Antibody side chains against a DUF448 domain-containing protein

How can one antibody suit a surface that mixes positive charge, negative charge and exposed hydrocarbon? This site on a DUF448 domain-containing protein from an Actinomycetes bacterium spreads all three across helices and loops. Covering its oily patches also risks taking water away from charged neighbours, which then need new partners.

Target sequence: MSQLDSQFPVRSCIGCRKKANPSALIRVVLIDGKLIPDIKGGAPGRGAWLHKKCAEGAISRGAFRFALKLNNKVHDGAIDVSELLEFLKS

Starting antibody Fv: VH: QVQLVQSGAEVKKPGSSVKVSCKASGGGIKYVIIHWVRQAPGQGLEWMGGILPILDSADYNQRFKGRVTITADESTSTAYMELSSLRSEDTAVYYCARSKEKGLALGLMDYWGQGTLVTVSS VL: DIVMTQTPLSLSVTPGQPASISCRSSQSVLESDDGSNLHWYLQKPGQSPQLLIYFTSNRYSGVPDRFSGSGSGTDFTLKISRVEAEDVGVYYCMQSRQLPLTFGQGTKLEIK

Computed backbone of the complex, before any changes:
Amino acid sequence: MSQLDSQFPVRSCIGCRKKANPSALIRVVLIDGKLIPDIKGGAPGRGAWLHKKCAEGAISRGAFRFALKLNNKVHDGAIDVSELLEFLKS
Amino acid sequence: QVQLVQSGAEVKKPGSSVKVSCKASGGGIKYVIIHWVRQAPGQGLEWMGGILPILDSADYNQRFKGRVTITADESTSTAYMELSSLRSEDTAVYYCARSKEKGLALGLMDYWGQGTLVTVSS
Amino acid sequence: DIVMTQTPLSLSVTPGQPASISCRSSQSVLESDDGSNLHWYLQKPGQSPQLLIYFTSNRYSGVPDRFSGSGSGTDFTLKISRVEAEDVGVYYCMQSRQLPLTFGQGTKLEIK
């Protein structure tokens, strides 16, 4: 049994709150008030994870606010979801 | 500056359908959730569902599942709610609502339409 | 469904006096240690509802600082430090912790 099996990184979807393999989720980071999909991985900063289908639920519950909130006061009132949503549509 | 203008009052018979429109001016609807909330006479507020137009993604309150269809047309900045198999208990004011702007209240109900009275009577 | 219960269902307040409205949820609406998915709306007579307080304690733009919200988990309070005539209407709490979104039954505030 390899070390990779014991260190398998699970993440919770912020929309449905279910745990999943990171490969089934999209990581999103906040950069300059915009939610940006971290497609390549490794983008610095606090990330949030979600299923593609859970975006509406995450938005309607304000889940991004809480998942990324620790530094929200610098970005008060300016969370822009348009780039993430355009990415999810494509 | 965003305004939500709803279609006019309707009188309907039991068993029929109604389709209420909600047109946004002063801003698009593409990236916001449009919610529908109803209020029976003398009663409180009841969430019916909502739609995120860019994804054509709608959620419904289970108590209406099968009778409510929520749609949106981004090109006209208009959302629609259709309620079928009307009953006298569906007599209510129907509101559309959306968030005012991007930010911490995103996904909530900052802007409300004026309401549409739907009366169901035989 | 999360049931939201408000008390009192109506209250009558002398102008300048404080008012307090309680909202209790049938299950926790706590999203994280940072706050709860609990919001307050006001419906003034003859008007559509308007957002007052979001995520427990944040005043919406243009809402006077005499309005404050507090609470966590299942128990929440809206306070008005000095009631004014323009504050009359029906106050609703609403949870957004899970779908369906649900409102309390409302609290009617009147001036005595």

All structures and binding outcomes here are computed predictions, and none is measured. Numbering is sequential along each chain. Antibody residues carry VH or VL, and the rest belong to the target. Each trial makes one or more swaps in the template, meaning the best design so far, and is compared with it.

1. How would binding shift if the antibody took on VL N37G and VL R97K? It would probably not shift, so the template stays. In CDR-L1, VL N37 only grazes R17, R61 and F66, and glycine makes no lasting contact. In CDR-L3, VL K97 keeps the backbone hydrogen bond to R17 and adds one to R61, but still holds a positive charge beside R17.

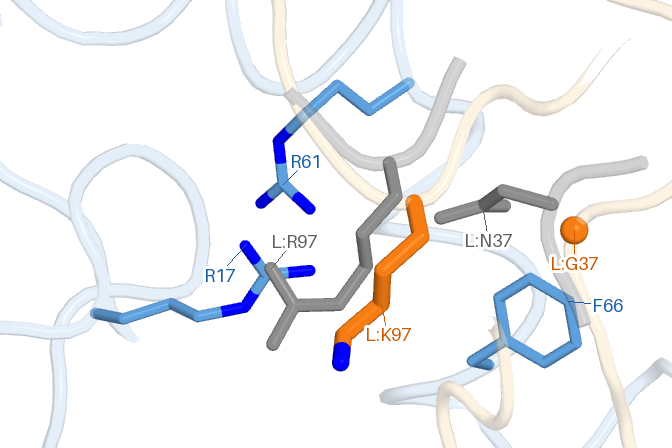
VL R97K and VL N37G near R17, R61 and F66, with old side chains gray, new ones orange and target residues blue. Here and below, any dashes link polar atoms that lie close in one sampled model; some don't hold up in repeat predictions, and the text doesn't count them.

2. Is binding preserved in the VL G35D variant? Yes, it is predicted to be essentially preserved. The CDR-L1 glycine just brushes F66, whereas aspartate rests against it and forms a salt bridge with R65. These added contacts bring no clear benefit, and the swap is not kept.

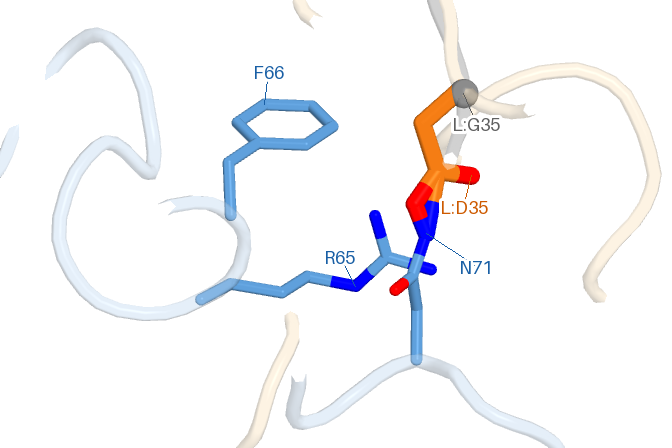
VL G35D beside R65, F66 and N71.

3. Is the antibody a worse binder than the template after VH I54E and VH A58Y? Yes, it is predicted to bind far worse. In CDR-H2, VH I54 lies against L85, E86 and K89, while VH A58 has no stable contact. The variant cannot be placed reliably. Glutamate may sacrifice nonpolar packing and repel E86, but the tyrosine could also contribute.

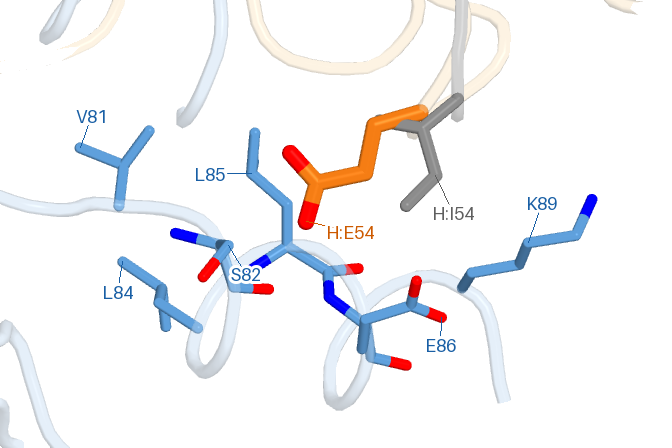
VH I54E, overlaid on the template's pose, near L85, E86 and K89.

4. Suppose someone swapped in VH K30R. Would that be an upgrade? No, the prediction is more of a wash. Lysine and arginine at this CDR-H1 position both form a salt bridge with E86, so either positive side chain seems adequate. The template keeps lysine.

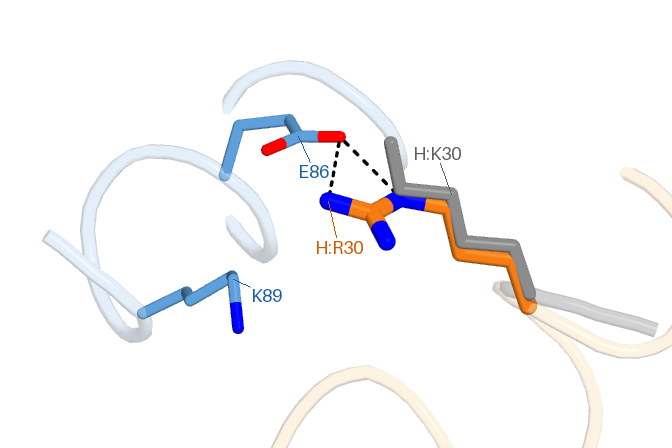
VH K30R with E86 and K89.

5. Does VL S96D improve binding, or is it a liability? It is a large predicted liability. The CDR-L3 serine lightly touches S60 and R61, and aspartate leaves no dependable bound structure. The contacts do not explain this loss, since a negative charge near R61 might have seemed favorable.

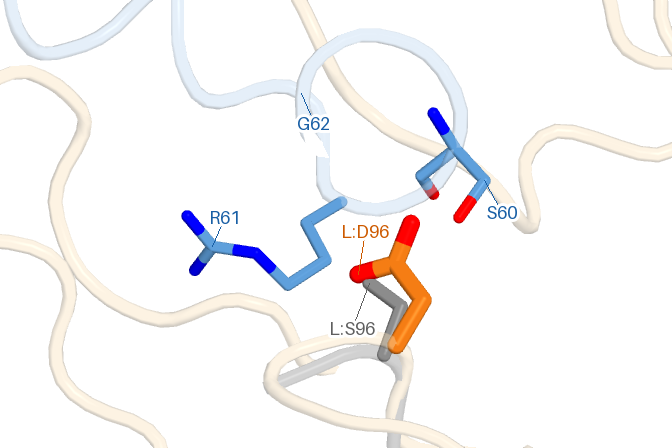
VL S96D, overlaid on the template's pose, near S60, R61 and G62.

6. True or false: with VL E31R, the antibody no longer binds as well as the template. True, it is expected to bind far less well. In CDR-L1, VL E31 forms salt bridges with R17 and R61 and leans on F66. The variant's placement is uncertain, but arginine plausibly turns both attractions into repulsion.

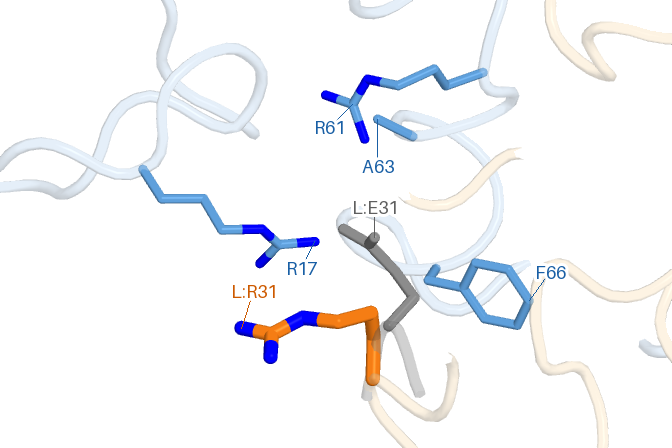
VL E31R among R17, R61, A63 and F66.

7. How would binding shift with VH L104E? It would probably strengthen greatly, and this variant becomes the template. The CDR-H3 leucine sits against R65 and I79. Glutamate instead forms a salt bridge with R65, touches G77 and accepts a hydrogen bond from its backbone. Elsewhere, VL D34 gains a salt bridge with K69. A positive charge and an available backbone donor seem to suit a carboxylate better than a hydrocarbon here.

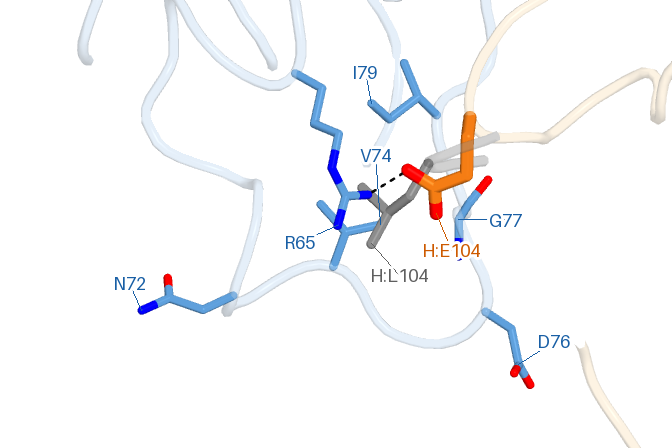
VH L104E with R65, G77 and I79.

8. Is binding preserved with VH G107Y and VH D110R? It is predicted to be preserved and improved, and both CDR-H3 swaps join the template. Tyrosine retains glycine's backbone hydrogen bond with S60 and adds packing against S60 and R61. VH D110 has no regular partner on the target, whereas arginine forms a salt bridge with D76. VH K100 now meets D76 and G77, and the VH K102 backbone bonds to that of V81, although VH E104 loses its bridge to R65. Neither swap can take the credit alone.

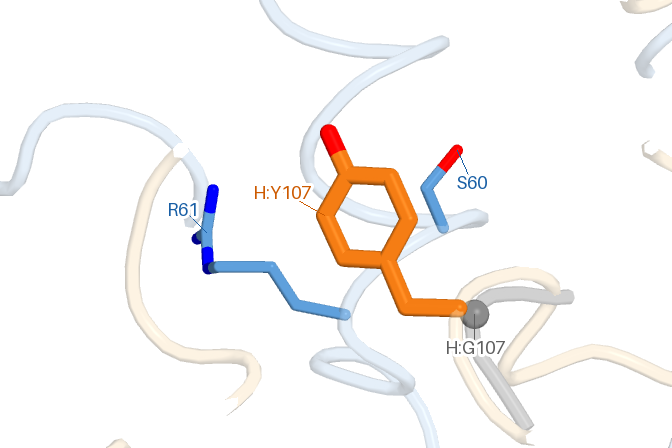
VH G107Y beside S60 and R61.

9. Is the antibody a worse binder than the template after VH I54W and VH G103E? Yes, its modelled binding is worse. Tryptophan keeps isoleucine's contacts with L85 and K89, adds hydrogen bonds to both and reaches E86. VH position 103 only skims I79 and V81 with either residue. The backbone bond between VH K102 and V81 disappears, perhaps reflecting a disturbed CDR-H3, but either swap could be responsible.

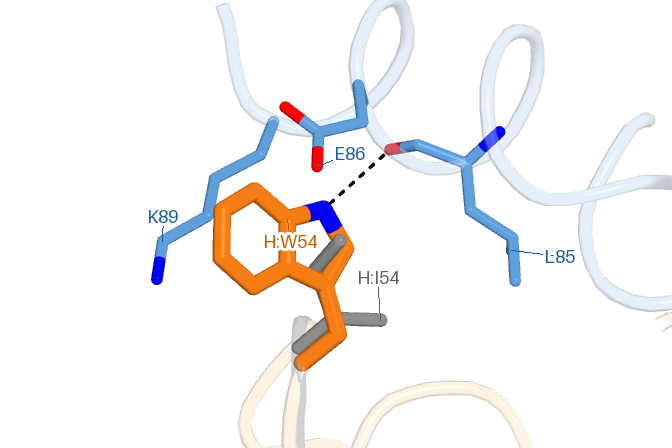
VH I54W with L85, E86 and K89.

10. Suppose someone swapped in VL F55E and VL R97K. Would that be an upgrade? No, it is a steep predicted downgrade. In CDR-L2, VL F55 nestles against R61, R65 and F66, while glutamate offers only a salt bridge to R65. VL K97 has a fainter contact with R61 than arginine does. Because that lysine is tolerated in trial 1, on an earlier template, suspicion leans toward the lost ring.

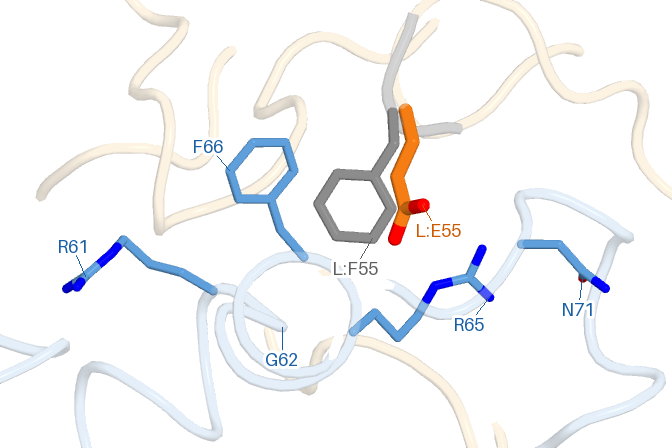
VL F55E near R61, R65 and F66.

11. Does pairing VL E31D with VL F55E improve binding, or is it a liability? The pair is computed to be a severe liability, with no trustworthy bound arrangement. In the template, VL E31 forms a salt bridge with R61 and touches A63 and F66. Aspartate keeps the charge with less reach, but its effect cannot be separated from removal of the VL F55 ring.

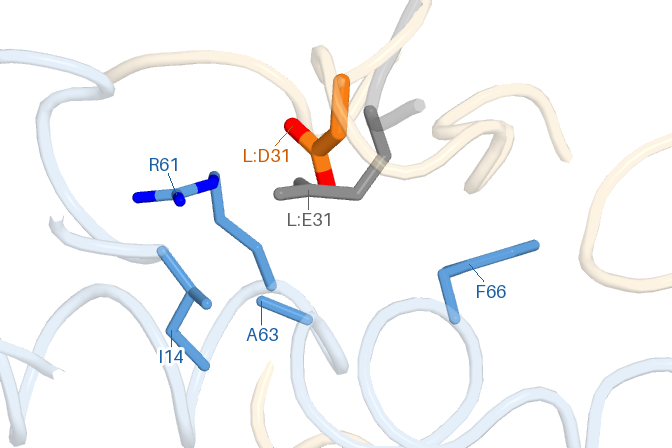
VL E31D, overlaid on the template's pose, near R61, A63 and F66.

12. True or false: with VL F55E alone, the antibody no longer binds as well as the template. True, predicted binding falls sharply. Glutamate again pairs with R65 in place of the ring's packing against R61, R65 and F66. The antibody shifts, and CDR-H3 loses contacts with D76, G77 and V81. This swap suffices for a large loss, suggesting that one salt bridge cannot replace the broad aromatic face.

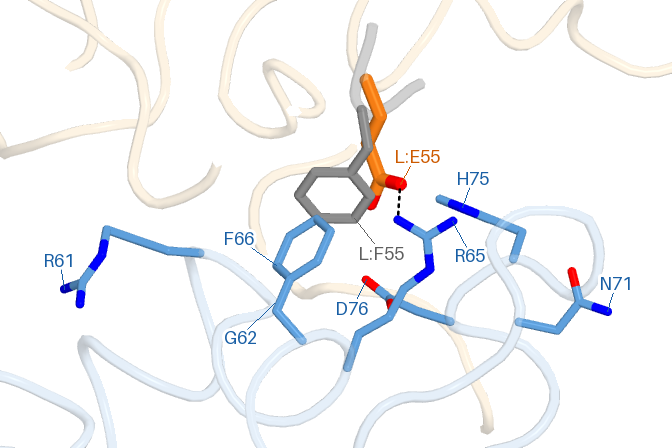
VL F55E with R61, R65, F66 and D76.

13. How would binding shift if the antibody took on VH Y31R and VL G35A? It would likely weaken greatly. In CDR-H1, VH Y31 covers S82, L85 and E86 and hydrogen-bonds to E86, while VL G35 hardly reaches F66. The variant has no reliable placement. Losing tyrosine's fit along the helix is a plausible cause, though the alanine cannot be excluded.

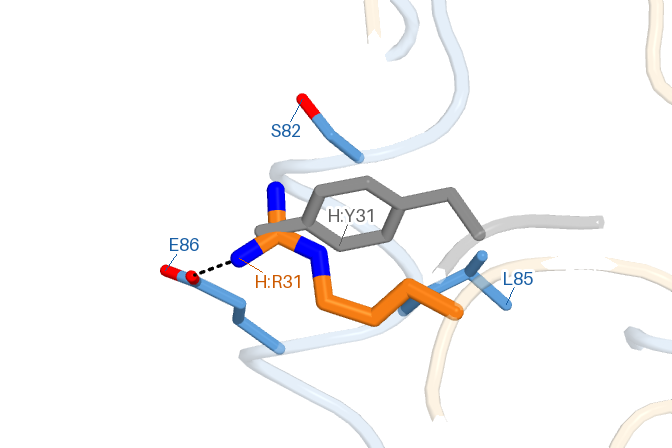
VH Y31R beside S82, L85 and E86.

14. Is binding preserved in the VH L52H variant? Yes, essentially so in the prediction. The CDR-H2 leucine rests against E56, and histidine keeps that contact while also reaching L85. The position appears to tolerate a polar ring without benefiting, so leucine stays.

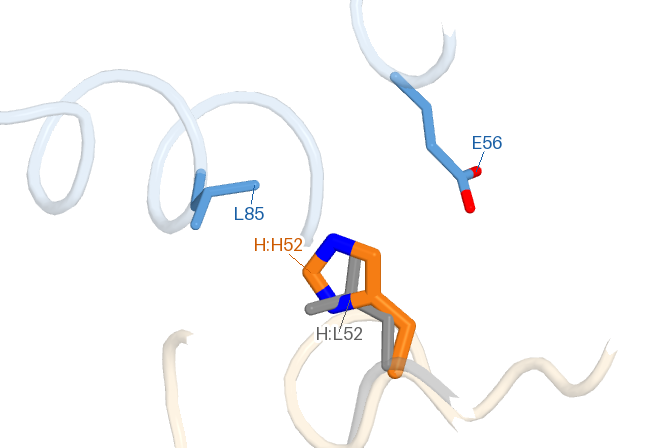
VH L52H with E56 and L85.

15. Is the antibody a worse binder than the template after VH K102R? No, it is expected to bind about the same. Both residues contact D80 and S82 and bond to V81 through the backbone. Arginine adds a salt bridge with D80, possibly offset by the cost of shedding water. The template is unchanged.

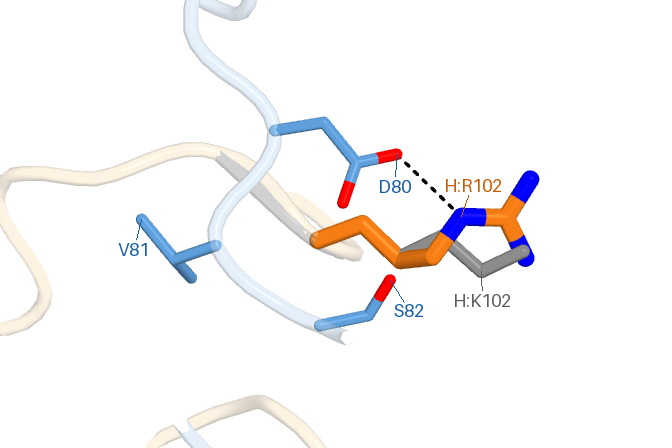
VH K102R near D80, V81 and S82.

16. Suppose someone swapped in VH Y107N. Would that be an upgrade? No, it is modelled as a wash, and tyrosine stays. Asparagine gives up the packing with R61 but keeps the contact and backbone bond with S60, while VH E104 regains its bridge to R65. The ring therefore looks dispensable, although this does not show whether glycine would serve equally well.

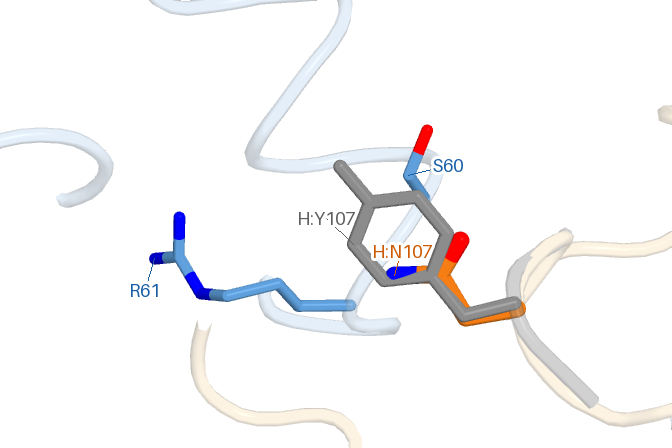
VH Y107N beside S60 and R61.

17. Does VH K100R improve binding, or is it a liability? Neither, as it is predicted to be neutral. Lysine and arginine both lie against D76 and G77 with the same charge, which probably explains the tie. The template keeps lysine.

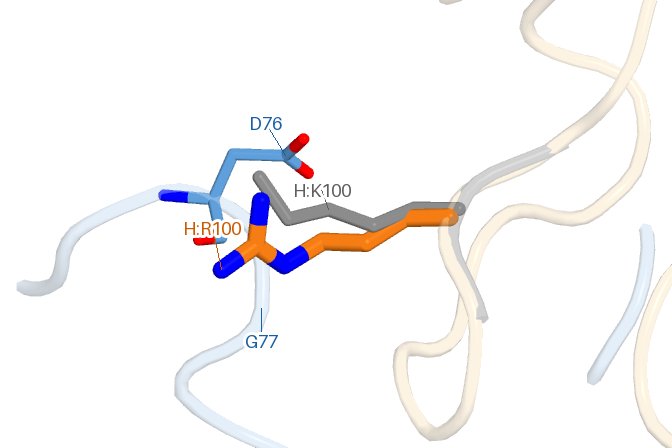
VH K100R with D76 and G77.

18. True or false: with VL N37S, the antibody no longer binds as well as the template. False, it is computed to bind about as well. Asparagine and serine each make only glancing contact with R61, so little seems to depend on this side chain. The swap is not kept.

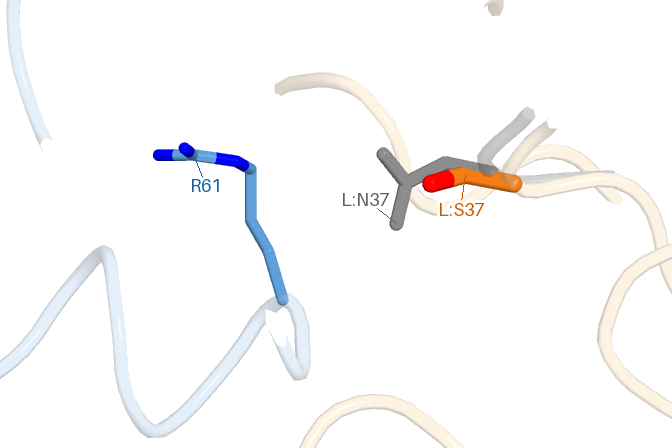
VL N37S near R61.

The best design overall carries VH L104E, VH G107Y and VH D110R. It is predicted to bind far better than the start, with a confidently modelled interface.

Final sequence: VH: QVQLVQSGAEVKKPGSSVKVSCKASGGGIKYVIIHWVRQAPGQGLEWMGGILPILDSADYNQRFKGRVTITADESTSTAYMELSSLRSEDTAVYYCARSKEKGEALYLMRYWGQGTLVTVSS VL: DIVMTQTPLSLSVTPGQPASISCRSSQSVLESDDGSNLHWYLQKPGQSPQLLIYFTSNRYSGVPDRFSGSGSGTDFTLKISRVEAEDVGVYYCMQSRQLPLTFGQGTKLEIK

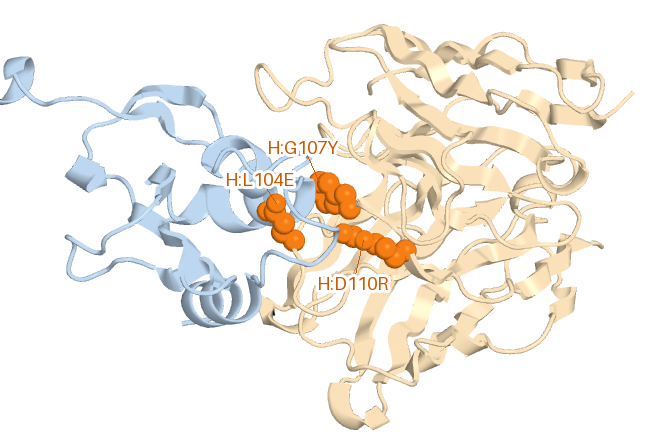
The whole final complex, with the target pale blue, the antibody pale orange and side chains that differ from the start as orange spheres.

What does this target want from a binder? The predictions favor a CDR-H3 that meets the target's backbone with hydrogen bonds. Glutamate at VH 104 gives the clearest gain. In the final design it bonds to the backbones of F64, R65 and I79, so its value seems to extend beyond a salt bridge. VH R110, facing D76, and VH Y107, facing S60, are favored as a pair, though asparagine can replace the tyrosine. Either lysine or arginine serves at VH 100 and VH 102.

Around R61, R65 and F66, the predictions favor glutamate at VL 31 and an aromatic ring at VL 55. Along the helix bearing L85 and E86, they favor keeping aromatic VH Y31 and nonpolar VH I54, although that evidence comes from paired swaps, and they accept lysine or arginine at VH 30.

The clearest predicted liabilities to avoid are arginine at VL 31, glutamate at VL 55 and aspartate at VL 96. The last two show that a nearby target arginine is not enough reason to add a negative charge.